# A helical minibinder against PRR5

A phenylalanine lay at the centre of the site, projecting from a helix among leucines and isoleucines, with a histidine, a lysine and several threonines around the rim. It belonged to the target, PRR5 from Coleoidea, whose sequence here may represent one domain of the protein. Its partner was a 91-residue minibinder. All structures and binding changes described here were predicted by a computational model, and none was observed experimentally.

Target sequence: MIRKNRKSSGLTRIHDAVIHVFQRKALPYSYYTLQSNLRRLIRTDTGPIIYDFFKDQLLKKGMVILRESLKSLKGAALLDKLSETWDYFFKEILLTLQAILYPFQDCPPEDVTISLRQLILADFRDTVLLKINLDVEEALEMAPVVPEPIKQMVLVLQGINDGISLEHQLKLERIVVRAVYPYLGVRGLYESGDTEPTIEASTAANISAKETEASKILLNALVHGR

Starting binder: SGKWSAGFDLSTPQGRFNYIFALVLLFLQKARKIRFDKQRLKRARRRLRNPKGLSEERVSFLRRAVKRLKRQIVRLKQDQVDIQEDLRRVA

The two are predicted to dock like this:
């Protein structure tokens, strides 16, 4: 019984479509079919449970597919594959998911404040990048030049406003400072590609409080100009 | 130790995903059955408001159907509560 309904339901079609997107396969159903199925599910009282399934289970399963292509890679090979994976994710997967799952954006559950785009980006950060953070840090230490897709990736991901844990925020900060400088992070201000802050957080707060308006504008433009 | 967990390997991430997906599908199935039963209940109650032309046997059948549908909806809603508790426990 339970398995038979799994094959026929609109949620099963959405599940299959999402997995195909992460596998770089053609969509098995039209955008119209997928959106129509999702709208019907959301318009009933089943919307919150389906959104939670997408957020907590389905999206993570898709991100694991991306991470599997990065396993066992080190150094330059890792950075090259991560660059290609990010480009494909950002230019194809993200846009396709936003299109087929648009009803979640149009009619979000009552307590949801994060956009669909931000939700998908945050899961890439947490399930793909931050699961391999040590390997990425090591590869960036050894890289003579940081690939441009890696710079774009860290700037996009660090701009997410989703209530990230301090642990994850610090893991991301260690990657960011190896790719982009100057950067104002949780531990303070980093300059010239250093992996330790040159101005500690308490000192940076004191400098910010004492800054002239011109210096404050310049610092914000250089550090927070996302 | 959910009501529905027989046949799923909850010790692996894949088995847990499969169980969670199955629970969500079952929730949707229960929701569909509730909607269908509510429609049947509404029609039965409407017919009982205007019983002209109905045999006493037919009226009695409709009254029994109303009782049965009400009990079934309560059971289905309780099943949905139990599914949500399992989802919280497993997820």
């Amino acid at each position: 019984m339970i398995r038979k309904n799994r094959k026929s339901s609109g949620l099963t079609r959405i599940h299959d479509a999402v997995i195909h997107v992460f596998q770089r396969k053609a969509l098995p159903y039209s955008y119209y079919t997928l959106q129509s199925n999702l709208r019907r599910l959301i318009r009933t009282d089943t919307g919150p449970i389906i959104y939670d399934f997408f957020k907590d289970q389905l999206l993570k399963k898709g991100m694991v597919i991306l991470r599997e292509s990065l396993k066992s890679l080190k150094g330059a090979a890792l950075l090259d594959k991560l660059s290609e994976t990010w480009d494909y994710f950002f230019k194809e997967i993200l846009l396709t998911l936003q299109a087929i799952l648009y009803p979640f954006q149009d009619c979000p559950p009552e307590d949801v404040t994060i956009s669909l785009r931000q939700l998908i980006l945050a899961d890439f950060r947490d399930t793909v990048l931050l699961k391999i953070n040590l390997d990425v840090e090591e590869a960036l230490e050894m890289a003579p030049v940081v690939p441009e897709p890696i710079k774009q990736m860290v700037l996009v991901l660090q701009g997410i406003n989703d209530g990230i844990s301090l642990e994850h925020q610090l893991k991301l900060e260690r990657i960011v400072v190896r790719a982009v400088y100057p950067y104002l992070g949780v531990r303070g201000l980093y300059e010239s590609g250093d992996t330790e802050p040159t101005i500690e957080a308490s000192t940076a707060a004191n400098i910010s409080a004492k800054e002239t308006e011109a210096s404050k504008i310049l610092l914000n433009a250089l550090v927070h100009g996302r | 130790s959910g009501k529905w967990s027989a046949g799923f390997d909850l010790s692996t991430p894949q088995g847990r995903f499969n169980y969670i997906f199955a629970l969500v599908l079952l929730f949707l199935q229960k929701a569909r059955k509730i909607r269908f039963d509510k429609q049947r209940l509404k029609r039965a109650r409407r017919r009982l408001r205007n019983p002209k032309g109905l045999s006493e046997e037919r009226v009695s059948f409709l009254r029994r159907a109303v009782k049965r549908l009400k009990r079934q909806i309560v059971r289905l809603k309780q099943d949905q509560v139990d599914i949500q508790e399992d989802l919280r426990r497993v997820a």

The binder presented mainly its first helix. Its Phe17, Ile20, Phe21 and Val24 surrounded that central phenylalanine, target Phe53, while its Leu25, Phe27 and Leu28 extended the contact surface. From the second helix, Leu87 reached target Ile49. Each mutant was made from, and compared with, the best design so far, called the incumbent.

## 1. p.Leu28Arg

The swap p.Leu28Arg was predicted to destabilize the complex severely. Binder Leu28, on the first helix, had nestled among target Leu11, Leu41, Thr46 and Ile50, whereas the mutant could not be placed reliably on the target. This largely nonpolar pocket probably offered little compensation for stripping water from a long, charged side chain. The starting design remained the incumbent.

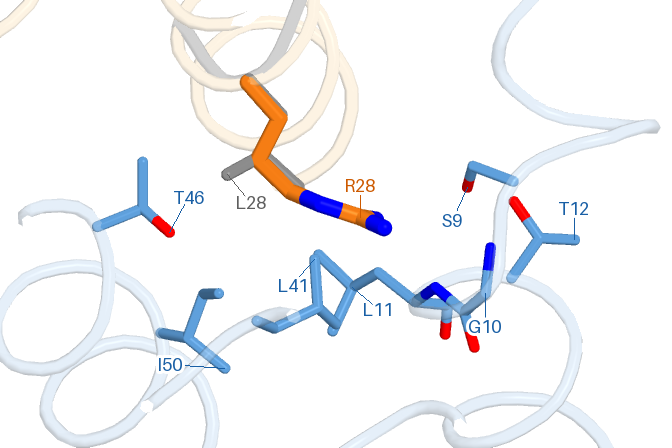
The p.Leu28Arg mutant laid onto the earlier pose, with the old side chain gray, the new one orange and target residues, including Leu11, Leu41, Thr46 and Ile50, blue. Each close-up shows one of several predicted models, with close polar atoms joined by dashes; a bond that most other predictions lack is treated as absent in the text.

## 2. p.Phe21Val/p.Val24Phe

Once p.Phe21Val/p.Val24Phe was introduced, the design became a far weaker binder in the model. Binder Phe21 had rested against target Leu11, His15 and Phe53, and Val24, a helical turn away, against Leu11 and Phe53. Exchanging the two preserved the composition but left no credible bound arrangement, suggesting that the placement of bulk mattered. Neither swap could be blamed alone, and both were dropped.

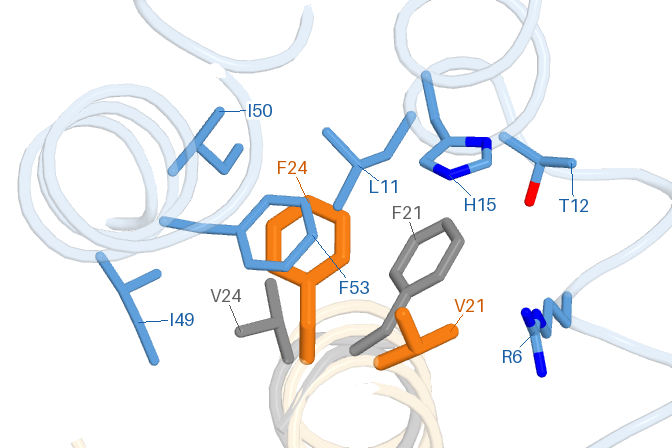
The p.Phe21Val/p.Val24Phe mutant laid onto the earlier pose, near target Leu11, His15, Ile49 and Phe53.

## 3. p.Leu25Asp

Following p.Leu25Asp, the binder was predicted to bind much more weakly. Leu25, on its first helix, had lain against target Arg6 and Leu11. Aspartate held no lasting contact, and the binder shifted on the target. Although a carboxylate can pair with arginine, no steady pairing appeared, and the loss of nonpolar cover for target Leu11 was a plausible cost. The incumbent stood.

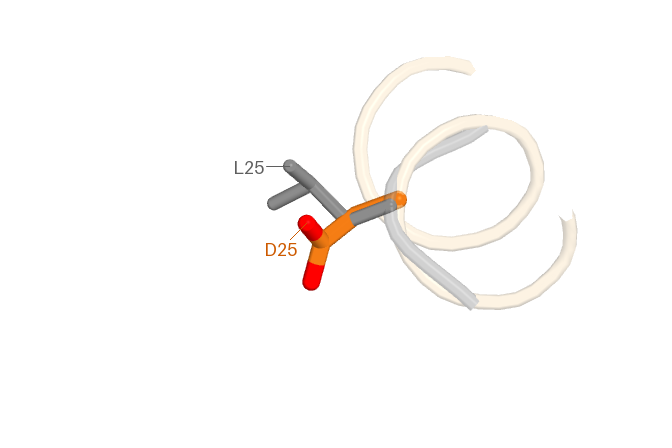
The p.Leu25Asp swap, with the old binder laid onto the new pose and no target residue close enough to be drawn.

## 4. p.Gln29His/p.Ala31Leu

With p.Gln29His/p.Ala31Leu, the binder's expected engagement with the target was greatly impaired. On its first helix, Gln29 had made no persistent contact and Ala31 had only grazed target Thr46. The mutant gave no trustworthy pose. Crowding by the larger leucine was one possible cause, but this pair alone could not separate the swaps, and neither was kept.

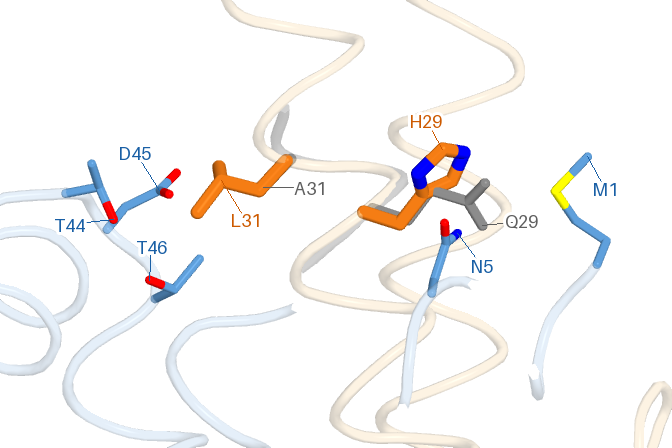
The p.Gln29His/p.Ala31Leu mutant laid onto the earlier pose, with target Met1, Asn5, Thr44, Asp45 and Thr46.

## 5. p.Asn18Gln/p.Leu28Gln

Computed binding under p.Asn18Gln/p.Leu28Gln was sharply impaired. Binder Asn18 had merely brushed target Arg6, while Leu28 had occupied the pocket lined by target Leu11, Leu41, Thr46 and Ile50. No dependable complex emerged, and the pair was discarded. Glutamine is neutral but polar, so the result agreed with the arginine mutant in suggesting a pocket that disfavored polar groups, although the swap at position 18 might have contributed.

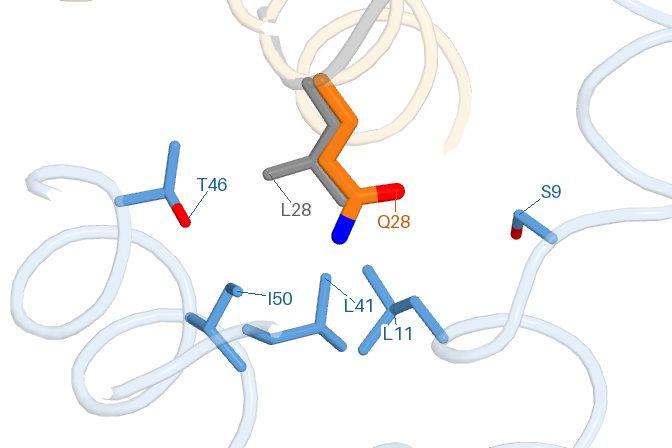
The p.Leu28Gln swap laid onto the earlier pose, among target Ser9, Leu11, Leu41, Thr46 and Ile50.

## 6. p.Ala31Leu

On its own, p.Ala31Leu strongly destabilized the modelled complex. Where alanine had skimmed target Thr46, leucine leaned on target Thr44, and binder Phe27 lost its hold on Thr46. The added bulk seemed to gain a contact by disturbing the packing beside it. This swap was thus sufficient for a loss like that of mutant 4, and alanine stayed.

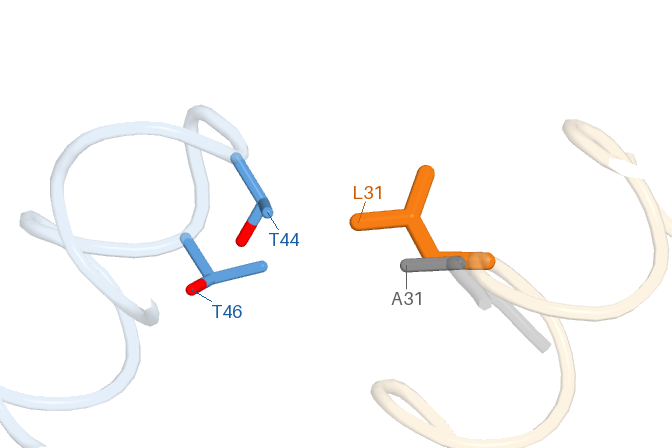
The p.Ala31Leu swap beside target Thr44 and Thr46.

## 7. p.Phe17Tyr

Once p.Phe17Tyr was introduced, the design became a tighter binder by prediction. Binder Phe17 had contacted target His15, Phe53, Gln57 and Lys61. Tyrosine kept the packing against Phe53, Gln57 and Lys61 and formed a hydrogen bond to His15, while binder Gln14 gained a hydrogen bond to target Lys61. The added hydroxyl apparently suited the polar rim without sacrificing the fit of the ring. This mutant became the incumbent.

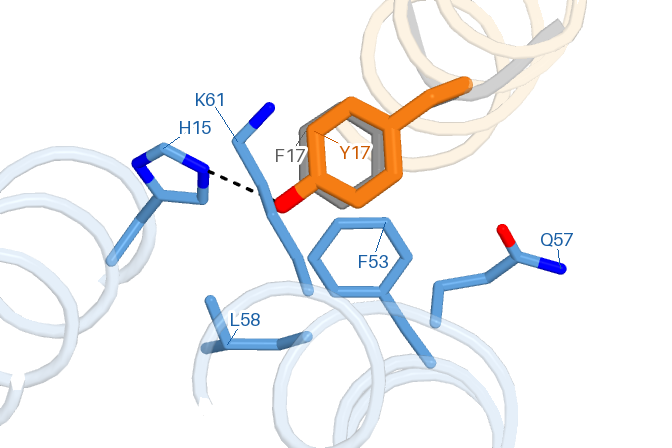
The p.Phe17Tyr swap with target His15, Phe53, Gln57, Leu58 and Lys61.

## 8. p.Leu28Val

Following p.Leu28Val, the binder bound more strongly in the model. Valine retained the contacts with target Leu41, Thr46 and Ile50 but no longer reached Leu11. Unlike arginine and glutamine, it kept the position nonpolar, and its shorter side chain may have seated more easily, though the contacts alone did not explain the gain. Val28 was carried forward with Tyr17.

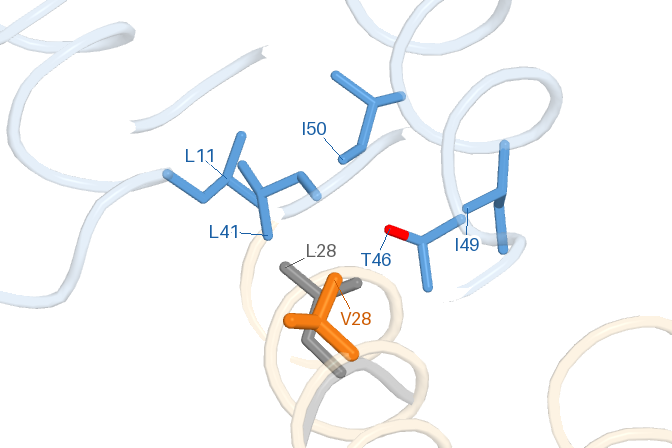
The p.Leu28Val swap among target Leu11, Leu41, Thr46, Ile49 and Ile50.

## 9. p.Gln14Glu/p.Arg43Thr

When the binder took on p.Gln14Glu/p.Arg43Thr, its predicted engagement was essentially preserved. Glutamate gave up the hydrogen bond from binder Gln14 to target Lys61 and found no stable partner. Binder position 43, farther along the first helix, made no regular target contact as either arginine or threonine. The lost bond appeared dispensable, unless the swaps offset each other. Neither was adopted.

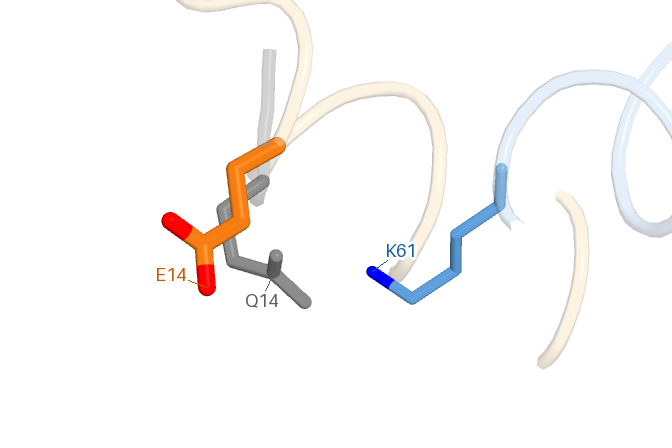
The p.Gln14Glu swap near target Lys61.

## 10. p.Gln29Glu

Modelled binding under p.Gln29Glu stayed about the same. Neither glutamine nor glutamate at binder position 29 engaged the target consistently, so the new charge presumably remained in water, where it cost and contributed little. The incumbent was retained.

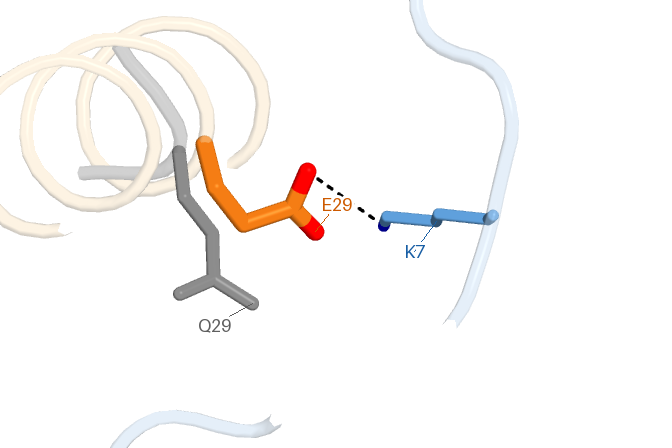
The p.Gln29Glu swap with target Lys7.

## 11. p.Arg35Met/p.Leu87Ile

The pair p.Arg35Met/p.Leu87Ile was predicted to stabilize the complex. Arg35, on the binder's first helix, had hydrogen-bonded to the backbone of target Arg43 and rested on target Thr44. Methionine lost that bond and only brushed Thr44. On the second helix, isoleucine at position 87 met target Ile49 as leucine had.

The contacts offered no clear explanation. Removing a charge from the edge of the interface might have helped, as might a different branching against Ile49, but neither swap was tested alone. Both entered the incumbent.

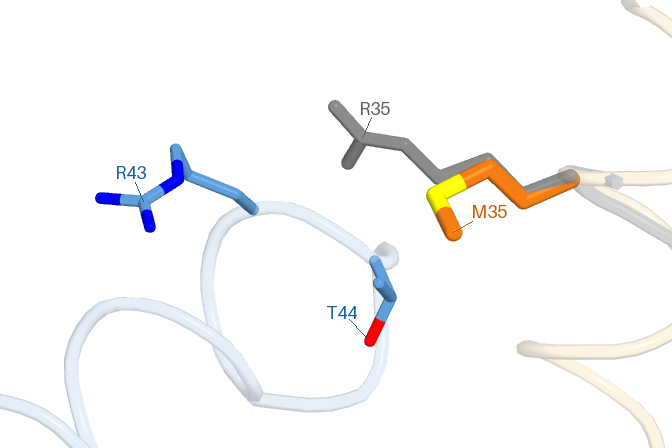
The p.Arg35Met swap beside target Arg43 and Thr44.

## 12. p.Phe21Ile

With p.Phe21Ile in place, the design was computed to be a much weaker binder. In the incumbent, Phe21 had spanned target Leu11, His15 and Phe53. Isoleucine kept His15 and Phe53 but missed Leu11, and binder Val28 separated from target Ile50. Together with the valine in mutant 2, this suggested that a smaller branched side chain could not replace the reach of the ring, however hydrophobic it was. Phe21 was kept.

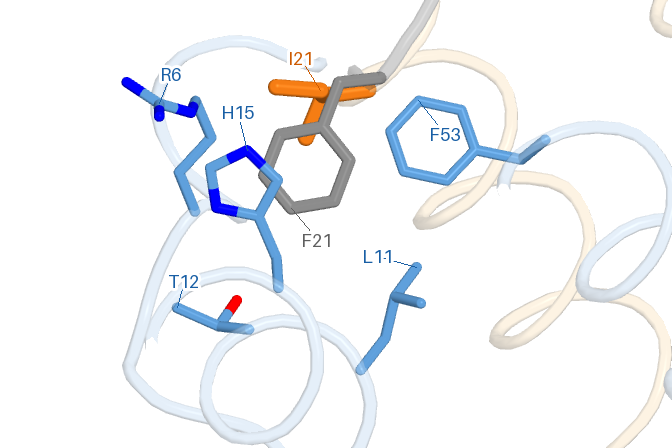
The p.Phe21Ile swap with target Arg6, Leu11, Thr12, His15 and Phe53.

## 13. p.Val24Glu

After p.Val24Glu, the binder was expected to bind far more weakly. Its Val24 had sat in the middle of the interface against target Leu11, Ile49 and Phe53, and with glutamate the model found no convincing placement. Burying a carboxylate among these nonpolar side chains was probably too costly. The swap was rejected.

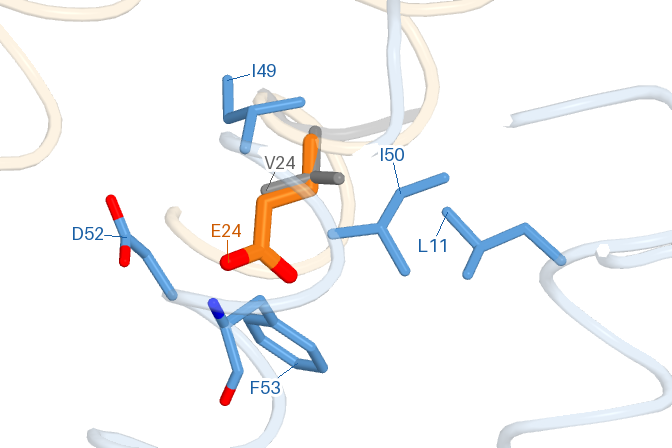
The p.Val24Glu mutant laid onto the earlier pose, with target Leu11, Ile49, Ile50, Asp52 and Phe53.

## 14. p.Gln14Glu

When the binder took on p.Gln14Glu alone, its computed engagement was roughly preserved. The hydrogen bond to target Lys61 again disappeared, and no lasting salt bridge replaced it. With no second swap to compensate, the result implied that this bond was worth little, perhaps because water competed for it. The incumbent kept Gln14.

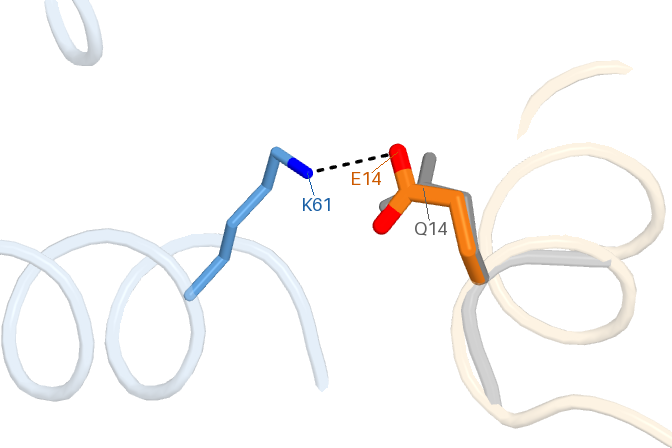
The p.Gln14Glu swap and target Lys61.

## 15. p.Gln84Met

Predicted binding under p.Gln84Met was about unchanged. Gln84, on the binder's second helix, had made only glancing contact with target Ile49, whereas methionine settled against it. Binder Val24, Phe27 and Ile87 already contacted that residue, so further cover may have added little. The swap was not carried forward.

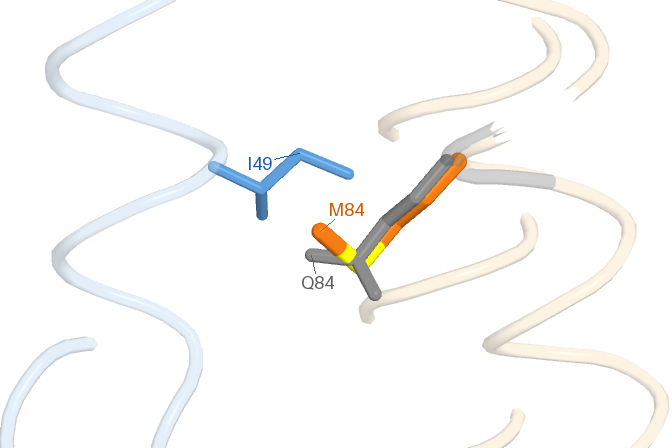
The p.Gln84Met swap beside target Ile49.

## The resulting design

The best design overall was mutant 11, which carried p.Phe17Tyr/p.Leu28Val/p.Arg35Met/p.Leu87Ile. It was predicted to bind far better than the starting design, and its interface was modelled with confidence.

Final binder: SGKWSAGFDLSTPQGRYNYIFALVLLFVQKARKIMFDKQRLKRARRRLRNPKGLSEERVSFLRRAVKRLKRQIVRLKQDQVDIQEDIRRVA

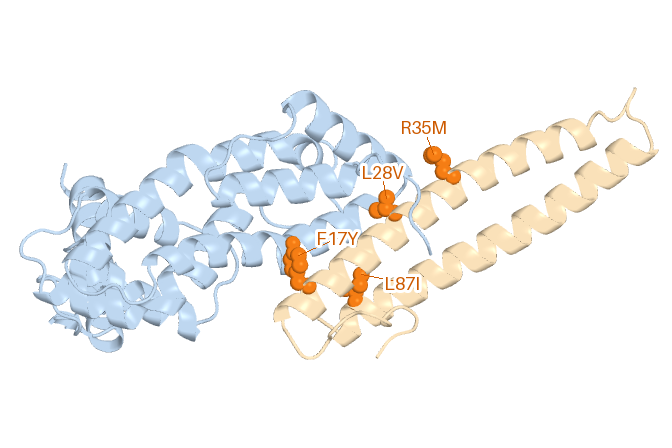
The whole final complex, with the target pale blue, the binder pale orange and the side chains that differ from the start as orange spheres.

## What the predictions favored

The predictions favored a nonpolar helical face laid across target Leu11, Ile49, Ile50 and Phe53. Binder positions 17, 20, 21, 24, 25, 27 and 28 carried that face, supported by an aliphatic residue at 87. Among the residues tried, the preferred ones were tyrosine at 17, able to hydrogen-bond to target His15, phenylalanine at 21, leucine at 25, compact valines at 24 and 28, and a small alanine at the neighboring position 31. Ile20 and Phe27 supplied nonpolar contact but were never varied, and Met35 and Ile87 were favored as a pair, their separate effects unknown.

The changes to avoid, by these predictions, were charge at binder positions 24, 25 or 28, probably a neutral polar group at 28 as well, loss of the ring at 21, and added bulk at 31. The swaps at the periphery, glutamate at 14 or 29 and methionine at 84, made little difference, so the model favored a closely fitted hydrophobic centre over simply adding contacts around it.